Interviewer: The target is a copper chaperone from Streptomycetaceae: MDEIRYTVQGGDRAGGAGGIRRSLARVDGVHEVTVDPGARTVTVRGSDVEGQQIRAALAEAGYAVVDAAPC

The starting nanobody, numbered sequentially like the target, is: EVQLVESGGGLVQPGGSLRLSCTASGMDHPDYTIGWYRQAPGNQRELAATISSDGSKEYADSVKGRFTISRDKNTVYLQMNSLKPEDTAVYYCHLYLGESDDLFSMYWGQGTQVTVSS

Folding the sequences together gives this model.
């Protein structure tokens, strides 16, 4: 299991974080997601998760990734 | 530390029935949505059924009329009737714990295999 913290910007459009739920639900290997607006982070825990799929899912929800770090 | 414990998967013939269960623990408040996603080989993981804290239910169109979700406190059940080969998938217990669209956590269990084959 890997855990990656994504620091994000954006999300001002309607359906932002709600879109995160739907878009990340479809990504293979995702086991846990925590969205924390105070820290402007989305933390993803999973197995064999492809980072480009996470970035694409966040972009679909209106968020740009500005940093990604393992926890 | 939310934990989801699934059971009830197996091998069944077309037209048969299975009942899945999932027990959730570790939530910091009682207002959560729980249910199942499923992932067939070669497909994306998709919603199968959920039930919210107020009892509202949602089903994928492909399972309506055949699957019934129910909840008893922190345990959710999925009764799957009239099973078809197309229902073959790993079924993941799913929990959504959130105050709003902007502050939430989501969880999926390790999954239980359902195989519908003659």

Designer: Every structure and binding outcome here is a computed prediction, and none comes from measurement.

Interviewer: Would swapping the starting sequence for the CDR3 mutant M106F improve our binder?

Designer: No, it's a predicted setback. Like methionine, phenylalanine touches target R21 and V33 and makes a backbone hydrogen bond with V33. Elsewhere, binder Y37 and Y107 gain hydrogen bonds, but the framework loses contacts with target A25 and D28. The bulky ring may shift how the binder sits.

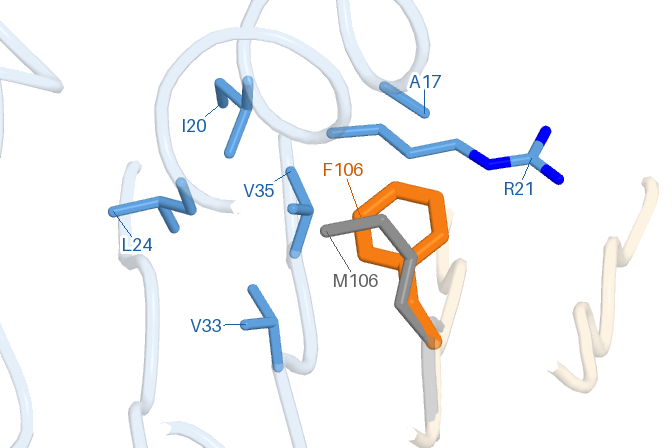
M106F near target R21, L24 and V33, with the old side chain gray, the new one orange and target residues blue. Throughout, dashed lines are the polar contacts of just the one model drawn; the text follows the consensus of the predictions, so the two can differ.

Interviewer: Is Y107D better, worse or the same as the parent sequence?

Designer: Far worse, by prediction. The CDR3 tyrosine rests against target E32, and with aspartate the binder cannot be placed reliably. Losing the ring and putting a negative charge beside a glutamate are both plausible causes.

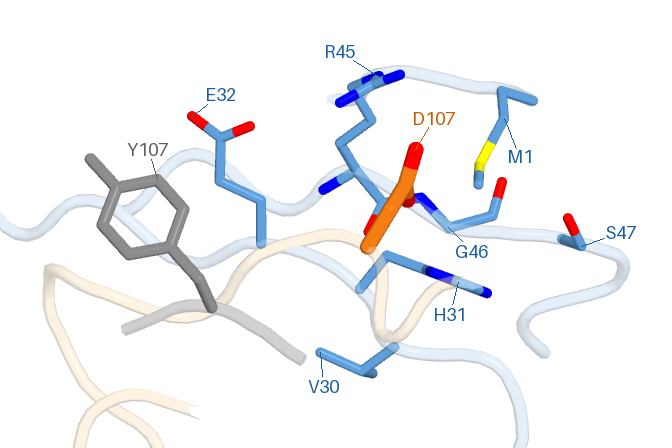
Y107D laid onto the parent's pose, near target H31 and E32.

Interviewer: Would M106K outcompete the parent sequence?

Designer: No, it is expected to lose badly. Methionine lies against target R21 and V33, whereas the lysine mutant has no dependable docking position. A positive charge probably suits neither the arginine nor the nonpolar valine.

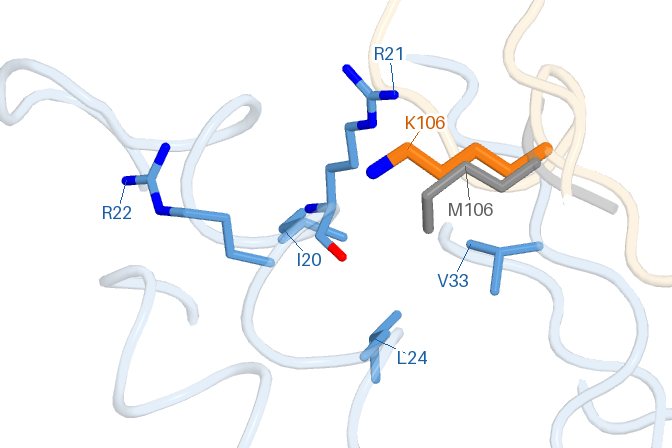
M106K laid onto the parent's pose, near target R21, L24 and V33.

Interviewer: Does Y96V, in CDR3, make the binder less sticky?

Designer: Yes, less sticky in the prediction. Both side chains touch target R21, so the contacts alone don't explain it. Perhaps a small hydrocarbon offers arginine less than an aromatic ring does.

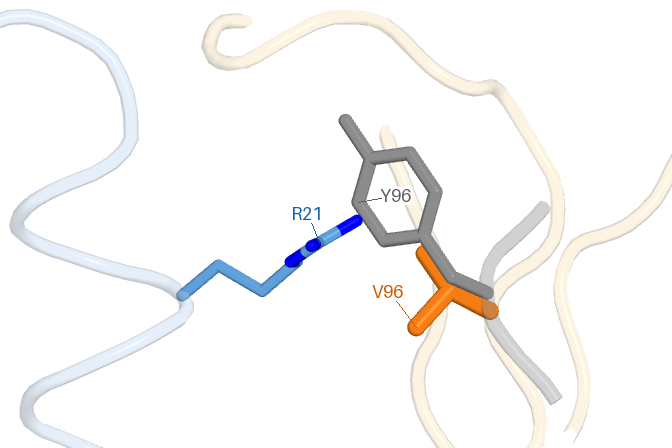
Y96V beside target R21.

Interviewer: How should H94E, at the start of CDR3, rank against the parent sequence?

Designer: Far below it in predicted binding. Histidine only grazes target R21, while glutamate forms a salt bridge with it. Binder Y37 also gains a hydrogen bond to that arginine, but leaves target A25, and the framework's bonds to target D28 and V30 disappear. Those losses may outweigh the new charge pair.

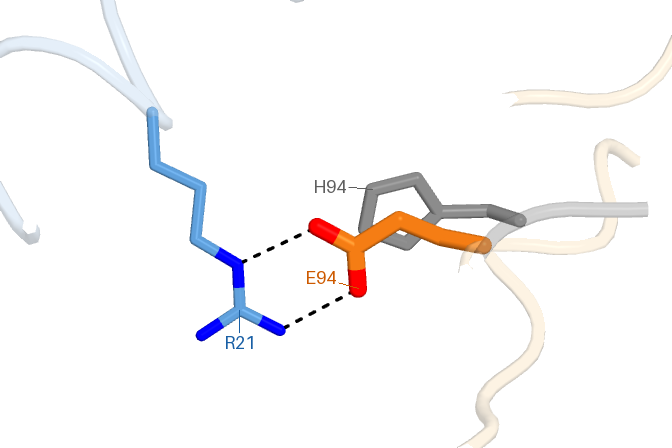
H94E beside target R21.

Interviewer: How does binding shift, if at all, with D102Y?

Designer: Predicted binding hardly shifts, so the parent sequence stays. This CDR3 aspartate skims target V35 and P37, and tyrosine adds only a faint touch on target D36. The position seems peripheral.

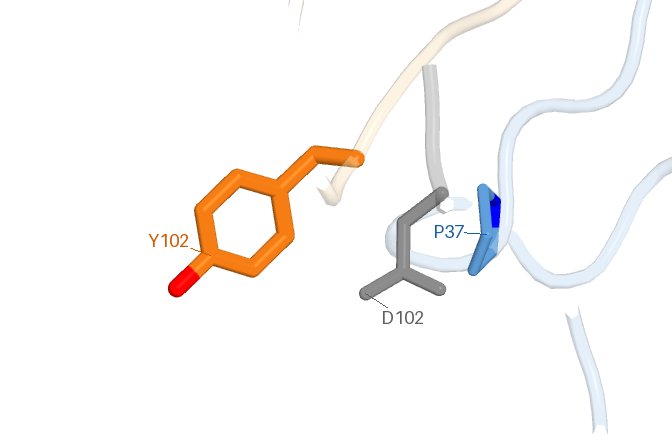
D102Y near target P37, with the parent laid onto the mutant's pose.

Interviewer: Would switching to H94L be an improvement?

Designer: No, a large predicted setback. Histidine's light touch on target R21 gives way to no consistent contact. Binder M106 gains target L24, but framework Q44 leaves target R26, and framework R45 loses its bond to target A25. Since both replacements disturb framework contacts, histidine may help position that face.

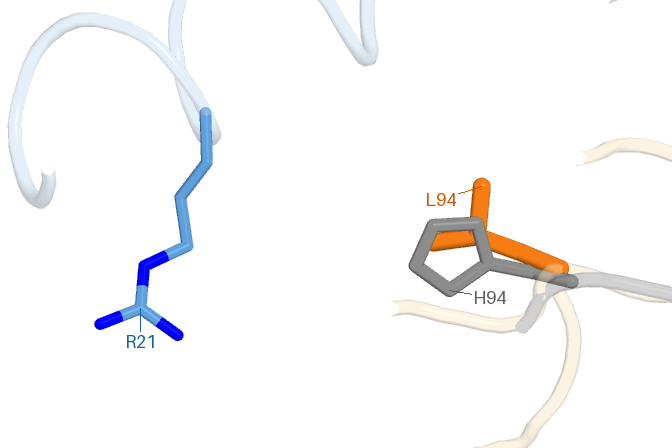
H94L with target R21.

Interviewer: Is M106L better, worse or the same?

Designer: About the same in predicted binding, and it isn't kept. Leucine preserves the contacts with target R21 and V33, including the backbone bond, while binder R45 adds a hydrogen bond to the backbone of target V27. A nonpolar side chain of similar size appears to be an adequate stand-in.

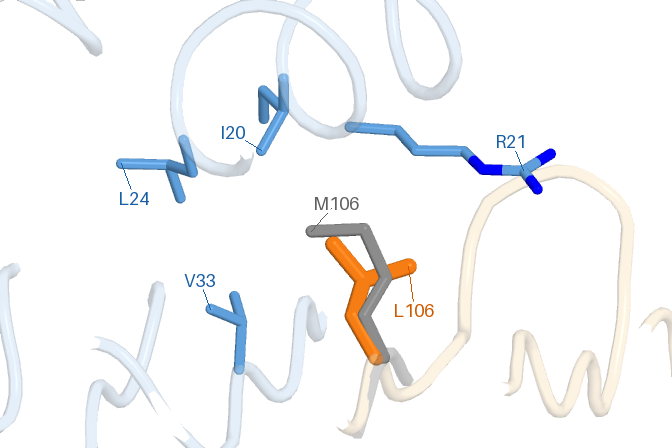
M106L among target I20, R21, L24 and V33.

Interviewer: Would S105L, in CDR3, outcompete the parent sequence?

Designer: No, it is predicted to lose by a wide margin. Serine hydrogen-bonds to target T34, while leucine can only lean against it. Binder W108 gains a bond to target H31, and binder F104 loses target I20. The missing hydroxyl is a likely cause.

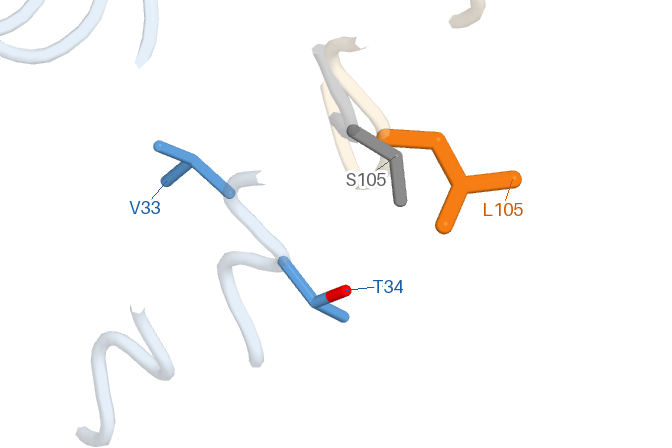
S105L beside target V33 and T34.

Interviewer: With Y96D, does the binder become less sticky?

Designer: No, it is predicted to become stickier, and this mutant is now the parent sequence. Where tyrosine simply touches target R21, aspartate forms a salt bridge. Binder D101 also reaches target A17, though binder F104 loses target I20. Charge pairing probably pays here because, unlike with H94E, the framework contacts survive.

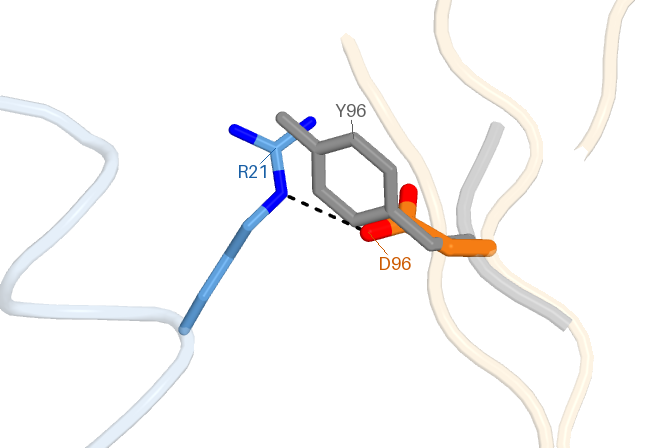
Y96D beside target R21.

Interviewer: With D96 in the binder, where does M106F rank?

Designer: Far below the parent sequence in predicted binding. The ring keeps methionine's contacts with target R21 and V33, but binder Y37, R45 and D101 lose target A25, V30 and A17, respectively. The extra bulk seems to be paid for elsewhere in the interface.

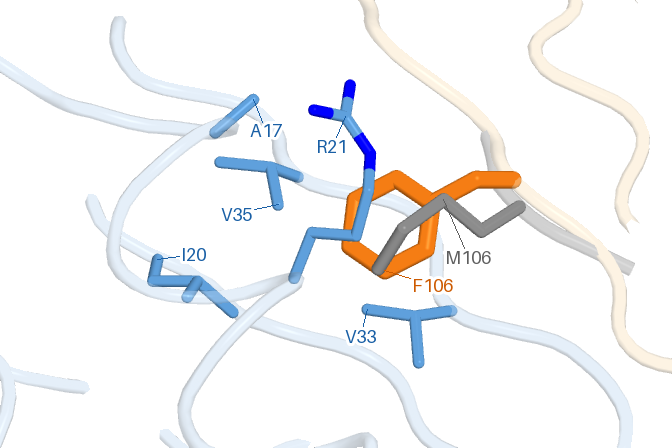
M106F among target A17, I20, R21, V33 and V35.

Interviewer: How does binding shift with M106Q?

Designer: Sharply downward, in the prediction. Glutamine keeps the contact and backbone bond with target V33 but lets go of target R21. Binder R45 also loses its bonds to the backbone of target A25 and V30. Glutamine is close to methionine in size, which suggests that polarity is the trouble.

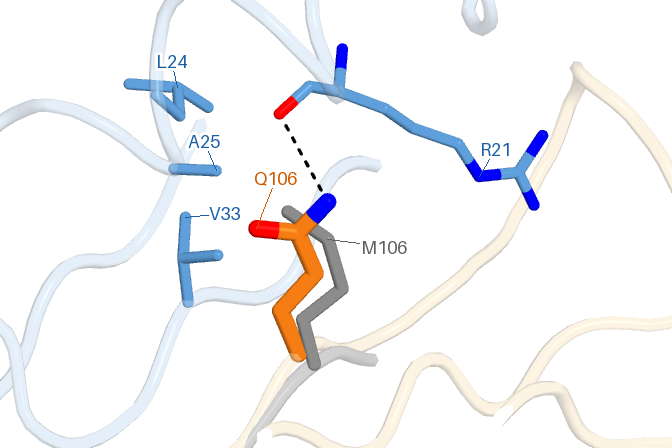
M106Q among target R21, L24, A25 and V33.

Interviewer: Would trading the parent sequence for M106P improve things?

Designer: No, it's a severe predicted setback. No trustworthy arrangement emerges to compare with methionine's contacts at target R21 and V33. Proline lacks a backbone amide hydrogen and constrains the chain, so it probably disrupts pairing with the target strand at V33.

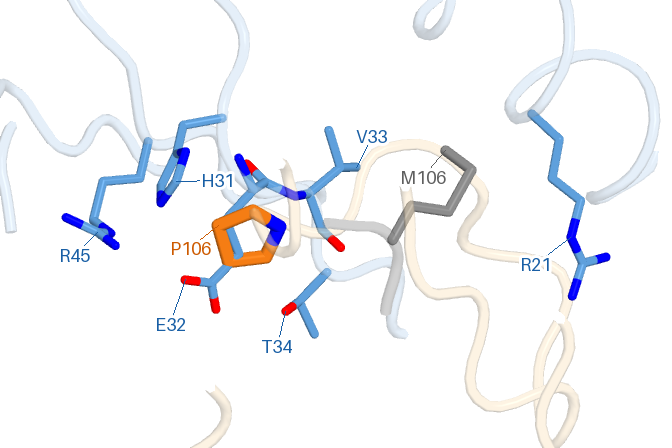
M106P laid onto the parent's pose, near target R21, E32, V33 and T34.

Interviewer: Is L103Y, in CDR3, better, worse or the same?

Designer: Better, by prediction, so it joins Y96D in the parent sequence. Leucine touches only target D36 at this stage, while tyrosine spans target T34, D36 and P37. Binder D101 loses target A17, but the broad ring's coverage of the strand's end plausibly more than compensates.

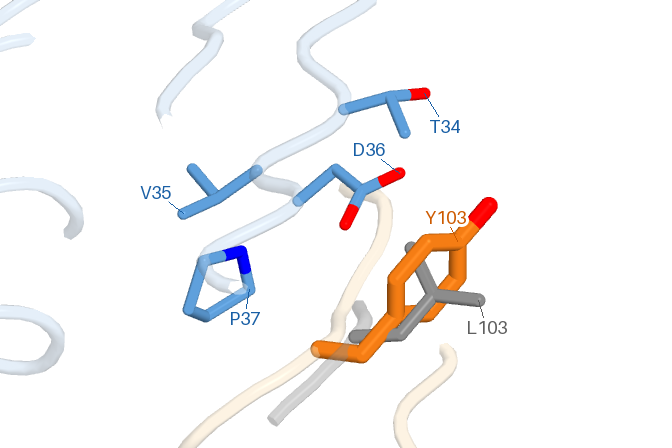
L103Y alongside target T34, V35, D36 and P37.

Interviewer: Would M106F on this background outcompete the new parent sequence?

Designer: No, it is expected to lose heavily. Contacts with target R21 and V33 again persist, while binder Y37 loses target A25 and binder R45 loses its bond to target V30. The recurring framework losses suggest that the ring fits poorly here.

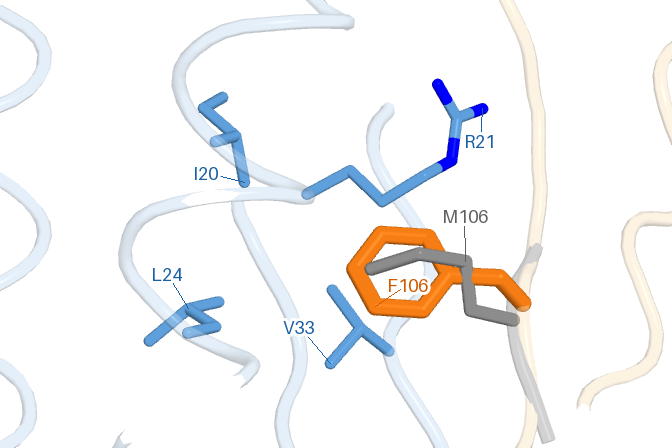
M106F among target I20, R21, L24 and V33.

Interviewer: Does G98A make the binder less sticky?

Designer: No, it is predicted to be about equally sticky, so glycine stays. That CDR3 glycine has no consistent target contact, and alanine merely brushes target R21. Binder Y103 picks up target V35, apparently to little effect.

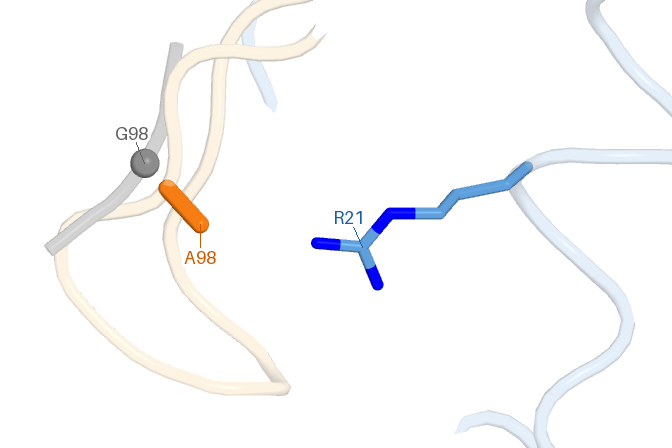
G98A near target R21.

Interviewer: How should S105F rank against the parent sequence?

Designer: Below it in predicted binding. Phenylalanine lies against target T34 but cannot make serine's hydrogen bond. As with leucine, nonpolar contact seems a poor exchange for that bond.

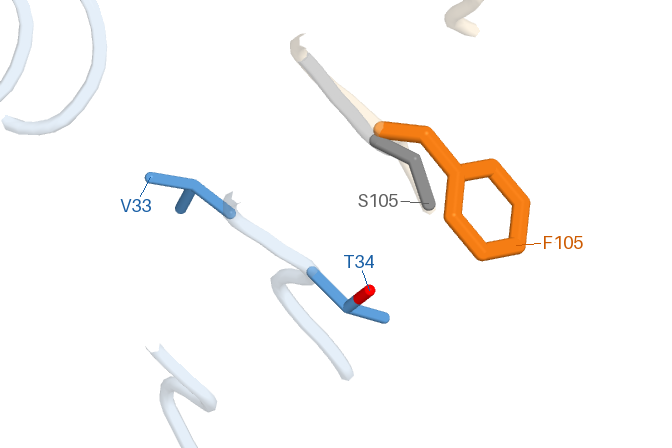
S105F beside target V33 and T34.

Interviewer: Which design comes out best overall?

Designer: Y96D/L103Y, which is predicted to bind better than the start and has a confidently modelled interface: EVQLVESGGGLVQPGGSLRLSCTASGMDHPDYTIGWYRQAPGNQRELAATISSDGSKEYADSVKGRFTISRDKNTVYLQMNSLKPEDTAVYYCHLDLGESDDYFSMYWGQGTQVTVSS

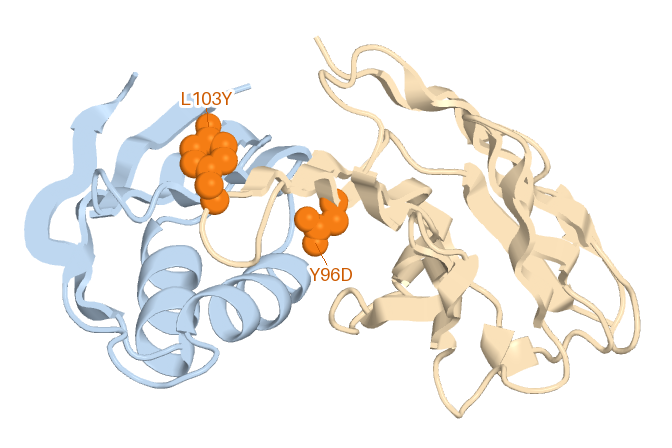
The whole final complex, with the target pale blue, the binder pale orange and the Y96D/L103Y side chains as orange spheres.

Interviewer: What does this target want from a binder?

Designer: The predictions favor a CDR3 running along the target's strand, with binder F104, M106 and the adjoining framework W108 pairing backbone to backbone with target V35, V33 and H31. Along that stretch of binder, they favor a broad tyrosine at 103, a hydrogen-bonding serine at 105, a medium nonpolar methionine or leucine at 106, and tyrosine over aspartate at 107.

On the target's helix, R21 is best met by aspartate at binder position 96, and binder D101 also forms a salt bridge with it in the final model. Framework Y37, Q39, Q44 and R45 hold the helix's end and the following loop. No substitution tests them directly, but lost contacts there repeatedly accompany weaker predicted binding.

The predictions disfavor glutamate or leucine at binder position 94, valine at 96, bulky nonpolar residues at 105, and phenylalanine, lysine, glutamine or proline at 106. They favor adding contacts while leaving the strand pairing and the framework's hold intact.